Side-chain changes in a minibinder against a carboxymuconolactone decarboxylase family protein

The target was a carboxymuconolactone decarboxylase family protein from Bacilli.

Target sequence: MTLLEYSNIGNTPFEKLLGHNKNLLKYWNNLSDFLSSDGAISKELKEELRRLLAQQNGCQYCKAKGNPTNKFLNEKSLLCIGFVEVYLKSKQNIPESSISLLKETMTDEEIIELITFVLFTTAQQHLGAILRLSE

Starting binder sequence: DEEEIKRLFDRVDEMLSELMEYAENSKDEKLKADLDYIKEFYRKQANRLRGALDEAEEIEDEEEREREIRIIKRLLKKMERRLKSIIRALRQ

Every structure and effect described here was predicted by computer rather than measured.

1. Honestly, the D34L/Y37M mutant looked like a large step backward in predicted binding. In the binder's second helix, D34 had hydrogen-bonded to target S97 and the backbone of E96, while Y37 had rested against target V86, P95, S97, S98 and L101. The mutant could not be placed reliably on the target, so neither change could be singled out. The starting design remained the running best.

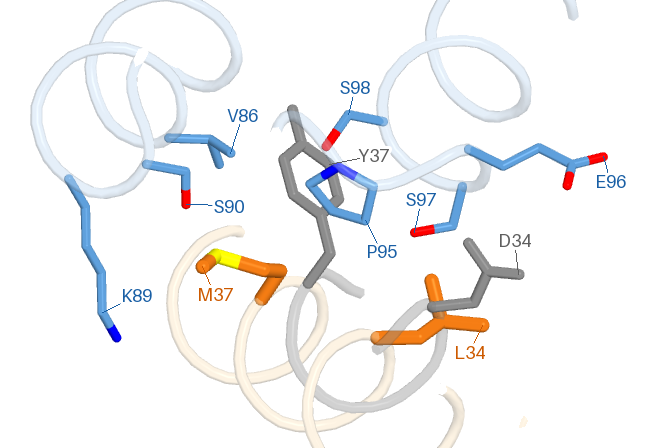
D34L/Y37M near target V86, P95, E96 and S97, with old side chains gray, new ones orange and target residues blue. Dashes in these pictures mark polar contacts in a single prediction; some don't hold up in repeat predictions, and the text doesn't count them.

2. When introduced into this binder, F41Y/Y42H impaired predicted binding. Both positions lie in the second helix. Binder Y41 kept the phenylalanine's contacts with target L79, G82 and L101 but lost V86, while H42 met target L101 as the tyrosine had. Both changes added polarity against a greasy surface, which may explain the decline. Neither was kept.

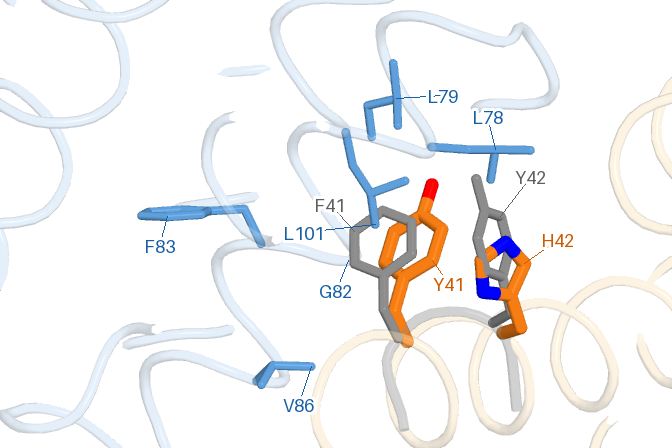
F41Y/Y42H with target L79, G82, V86 and L101.

3. Scoring Y37F/I38S suggested poorer binding to the target. Binder F37 preserved most of the tyrosine's packing but no longer reached target L101. Next door, I38 had leaned on target S97 and L101, whereas the small serine only grazed S97. Thinner nonpolar cover over L101 was a plausible cost, and the pair was dropped.

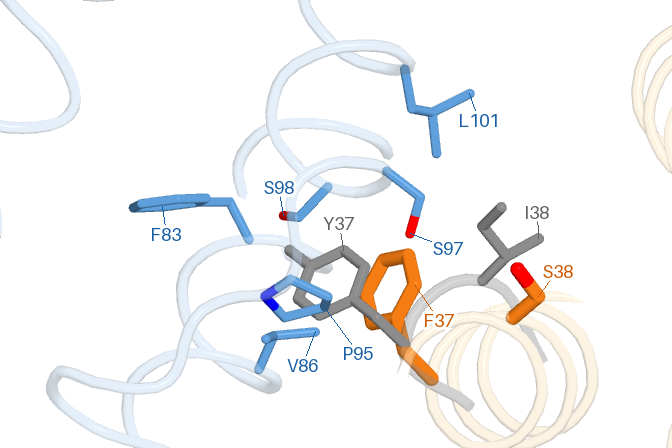
Y37F/I38S with target V86, P95, S97 and L101.

4. As far as predicted binding went, D34R/Y37M was strongly detrimental. Arginine might have complemented target E96, whose negative charge lay close to binder D34, but no dependable complex emerged. Giving up the aspartate's hydrogen bonds along with the ring of binder Y37 probably outweighed any benefit of charge. The starting design stood.

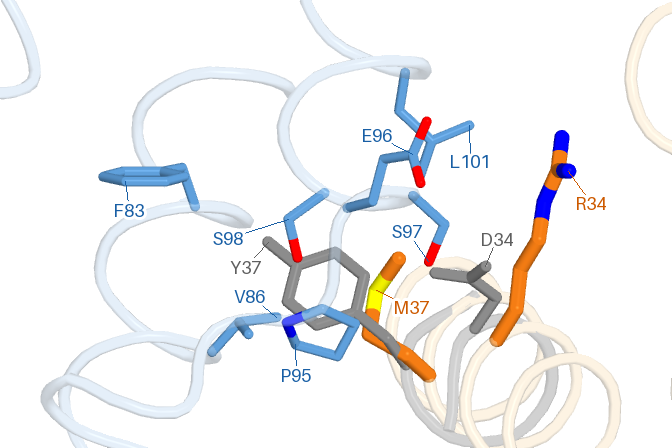
D34R/Y37M with target V86, P95, E96 and S97.

5. When we introduced Y37T/R82Y, what we saw was much looser predicted binding. R82, in the binder's third helix, had formed salt bridges with target E75 and E104, which a neutral tyrosine cannot do. Threonine also removed the broad ring at binder position 37. The mutant's placement was too uncertain to show which loss mattered more, and it was discarded.

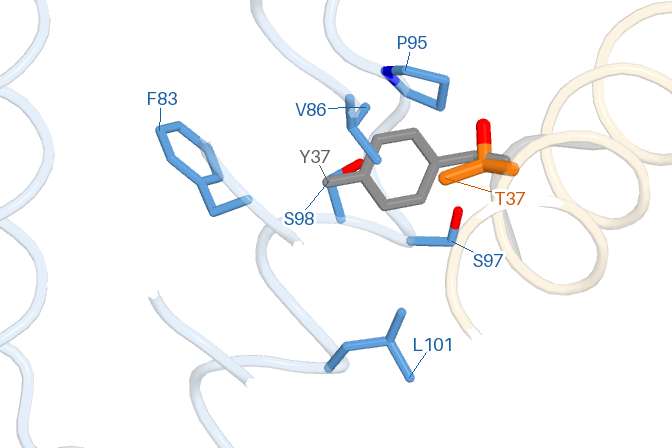
Y37T with target V86, P95, S97 and L101.

6. The D34S/L75S mutant looked like a major setback in the predictions. Binder S34 lost the aspartate's hydrogen bonds and only brushed target S97. In the third helix, binder L75 had nestled against target L73, N74, E75 and L78, and serine replaced all that with a hydrogen bond to the L73 backbone. Salt bridges from binder K30 to target E96 and binder E40 to target K89 also vanished. Serine seemed too small to stand in at one or both sites, and neither change was retained.

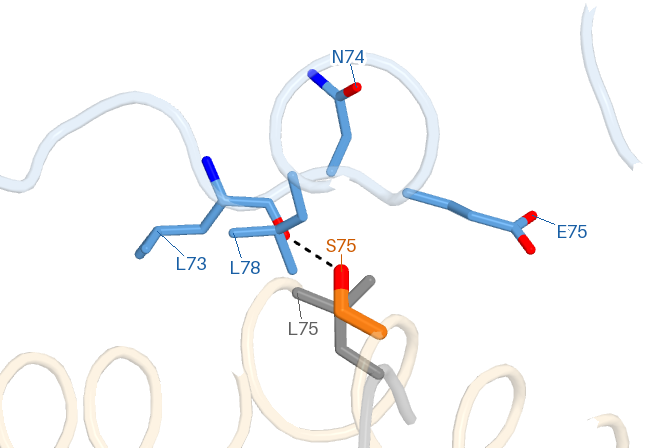
L75S with target L73, N74, E75 and L78.

7. Once in the binder, Y37T/E68W severely impaired predicted binding. Binder T37 still touched target V86 and P95 but lost S97, S98 and L101. In the third helix, binder W68 settled against target loop residue L73, which the glutamate had hardly reached. That extra packing apparently could not make up for the missing tyrosine, and the mutant was set aside.

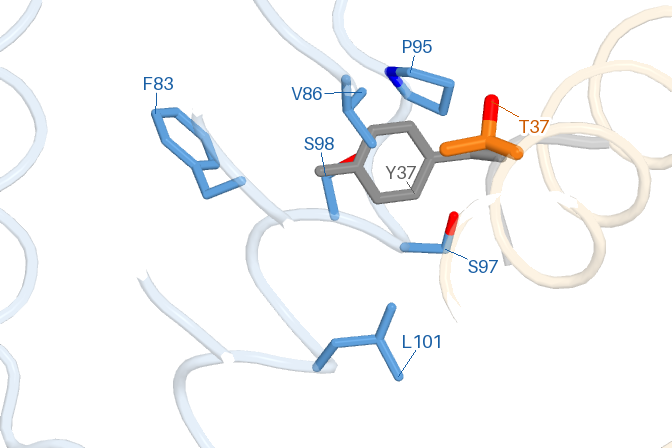
Y37T with target V86, P95, S97 and L101.

8. Scoring Y37R/Y42M suggested far poorer binding. The changes exchanged two binder rings that had touched target L101 for flexible chains, one of them charged. The resulting complex was too uncertain to read, though arginine seemed an unlikely match for the largely nonpolar site around target V86 and P95. Both tyrosines stayed.

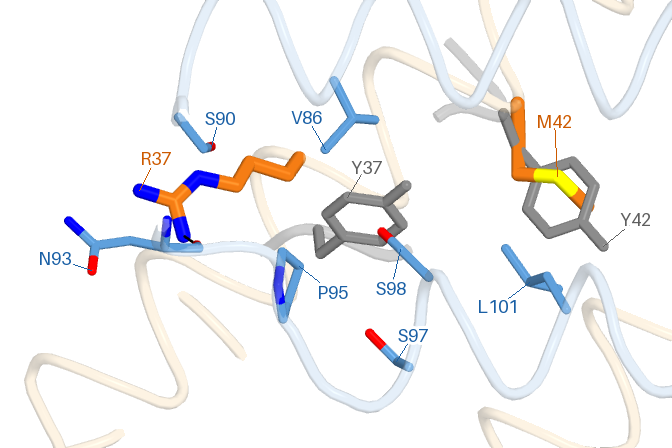
Y37R/Y42M with target V86, P95, S97 and L101.

9. For predicted binding, R48K/R82A was detrimental. In the second helix, binder K48 kept the arginine's salt bridge to target E85 and its contact with I81, but lost the hydrogen bond to N70 and the packing against L78. Binder A82 made no lasting contact, forfeiting the salt bridges to target E75 and E104. Either loss could have accounted for the result, and both arginines were retained.

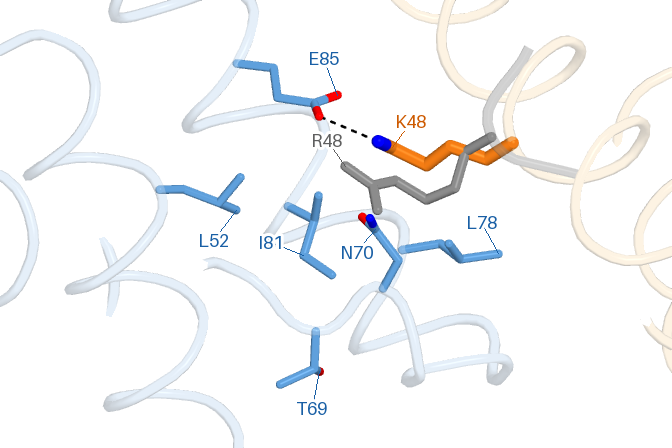
R48K with target N70, L78, I81 and E85.

10. With Y37W/R82A introduced, we saw looser predicted binding. Binder W37 held on to target V86, P95, S98 and L101, and gained F83 while losing S97. Binder A82 again offered the acidic target residues nothing. Because R82A also appeared in the previous mutant, tryptophan itself could not be blamed with confidence. The starting design was still the running best.

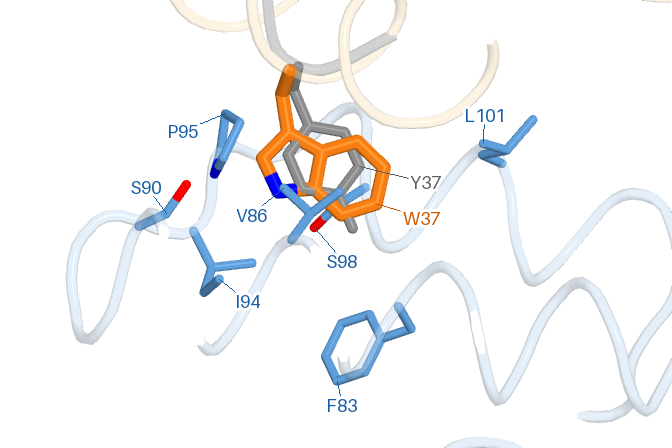
Y37W with target F83, V86, P95 and L101.

11. Honestly, the K44F/Q45K mutant looked like an improvement in predicted binding. In the second helix, binder K44 had only lain against target E85, without a salt bridge, whereas F44 spread across E85, V86 and K89. Binder K45 stayed against target L78 but lost the glutamine's hydrogen bond to its backbone. The ring's wider coverage was the likelier source of the gain, although the changes were not tested separately. Both were carried forward into the new running best.

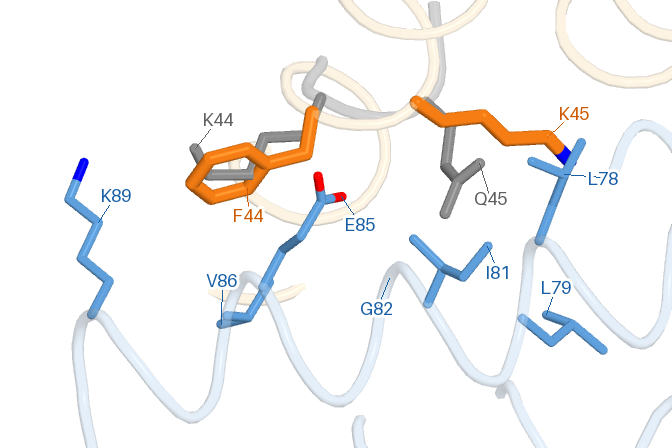
K44F/Q45K with target L78, E85, V86 and K89.

12. Added to that binder, A33E/E40G sharply impaired predicted binding and left no trustworthy arrangement on the target. In the second helix, binder A33 had just skimmed target P95, while E40 had touched target V86 and formed a salt bridge with K89. Glycine removed that side chain and tends to destabilize helices, and the new glutamate may have been repelled by target E96. The running best was unchanged.

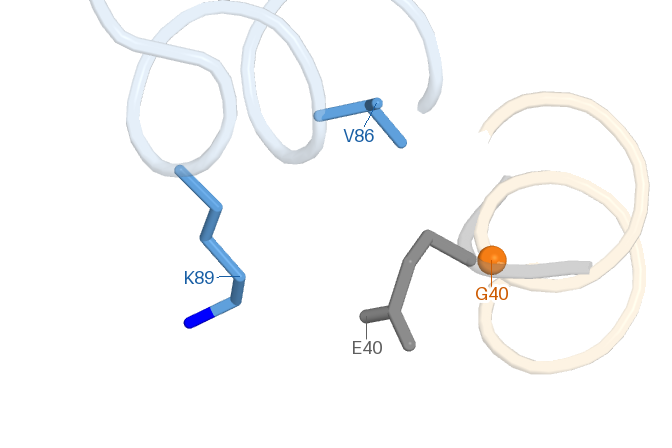
E40G with target V86 and K89.

13. Scoring Y37Q/E40R suggested much poorer binding. Glutamine took away the ring at binder position 37, and arginine put a positive charge where binder E40 had paired with target K89. Lost packing and charge repulsion were both reasonable explanations, but the modelled complex was too unreliable to confirm either. The pair was rejected.

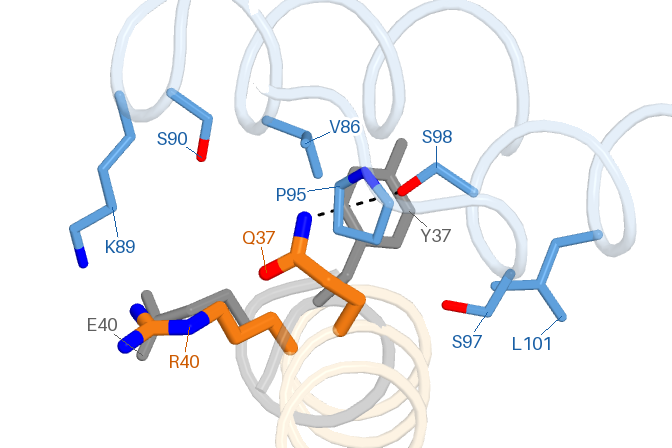
Y37Q/E40R with target V86, K89, P95 and L101.

14. As far as predicted binding went, K45N/R82K was beneficial. Binder N45 kept the contact with target L78 and restored the hydrogen bond to its backbone that the original glutamine had made. Binder K82 preserved the salt bridge to target E104 and also packed against it. Meanwhile, binder R48 traded its salt bridge with target E85 for one with target E48, and its hydrogen bond to N70 for one to the K71 backbone. Any of these shifts might have helped, and the mutant became the running best.

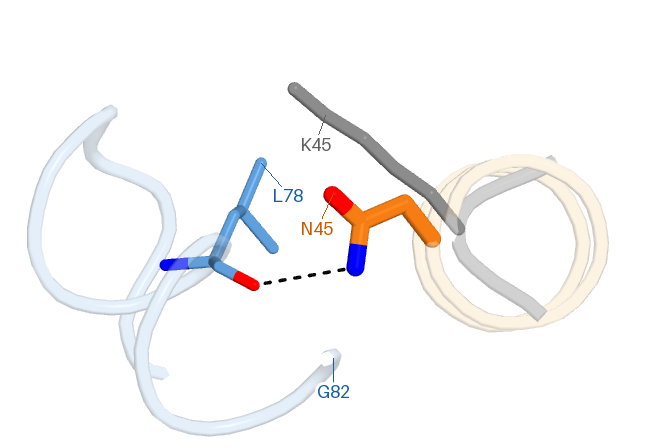
K45N with target L78 and G82.

15. When we introduced K30R/D34N, predicted binding held roughly steady. In the second helix, binder R30 maintained the salt bridge to target E96. Binder N34 kept hydrogen bonds to target S97 and the E96 backbone, while shedding the aspartate's unfavorable charge. This suggested that hydrogen bonding mattered more than charge at position 34. With no clear gain, neither change was adopted.

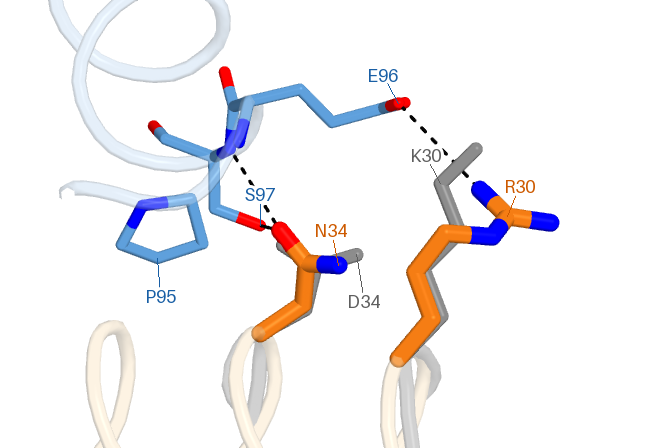
K30R/D34N with target P95, E96 and S97.

16. The L53F/I86T mutant looked like a wash in predicted binding. Neither binder position, 53 in the second helix or 86 in the third, made lasting contact with the target before or after, which probably explained the indifference. Binder K82 gained a salt bridge to target E75 without evident benefit, and the running best stayed as it was.

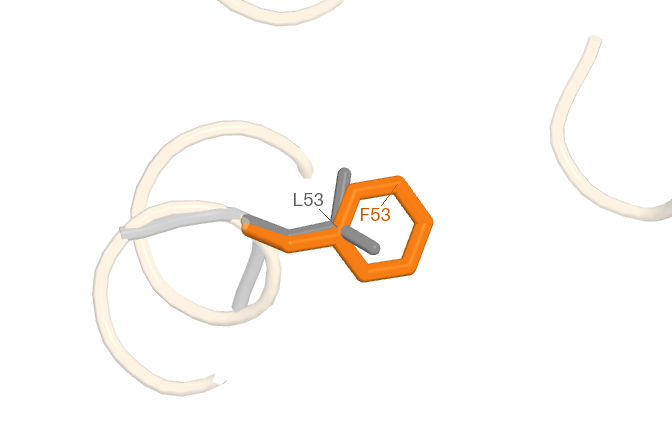
L53F, with no target residue near enough to be drawn.

The best design overall was mutant 14, which differed from the start by K44F/Q45N/R82K. Its modelled interface was confident, and its predicted binding was far better than that of the starting design.

Final binder sequence: DEEEIKRLFDRVDEMLSELMEYAENSKDEKLKADLDYIKEFYRFNANRLRGALDEAEEIEDEEEREREIRIIKRLLKKMERKLKSIIRALRQ

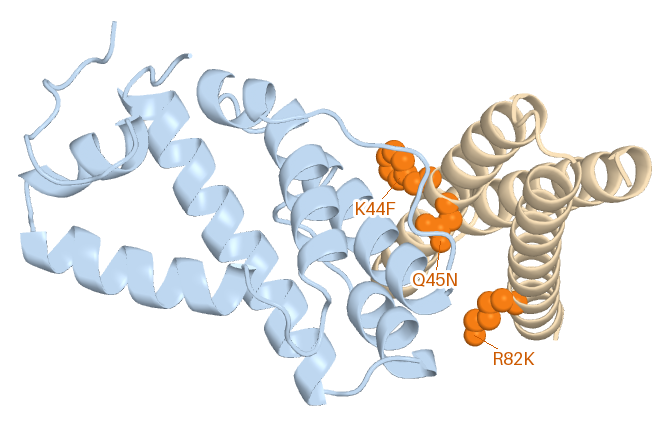
The whole final complex, with the target pale blue, the binder pale orange and side chains that differ from the start as orange spheres.

The predictions favored a binder that covered the target's V86, P95 and L101 with large side chains. Tyrosine at binder position 37 appeared central: every mutant that replaced it fared worse, those with aromatic replacements less severely, though each carried a second change. The best design also had I38, F41 and Y42 alongside it, F44 over target E85 and V86, and L75 against target L73 and L78.

Around that packing, the predictions favored aspartate or asparagine at binder position 34 to hydrogen-bond with target E96 and S97, and asparagine at 45 for the backbone of target L78. They also favored complementary charges: lysine or arginine at binder position 30 for target E96, glutamate at 40 for target K89, arginine at 48 near target E48 and the K71 loop, and lysine at 82 for target E104. Since all changes came in pairs, these preferences remain inferences. On that evidence, a designer should avoid shrinking or adding polarity to the central packing residues, stripping the hydrogen bonds from position 34, and removing the charges at 40 and 82.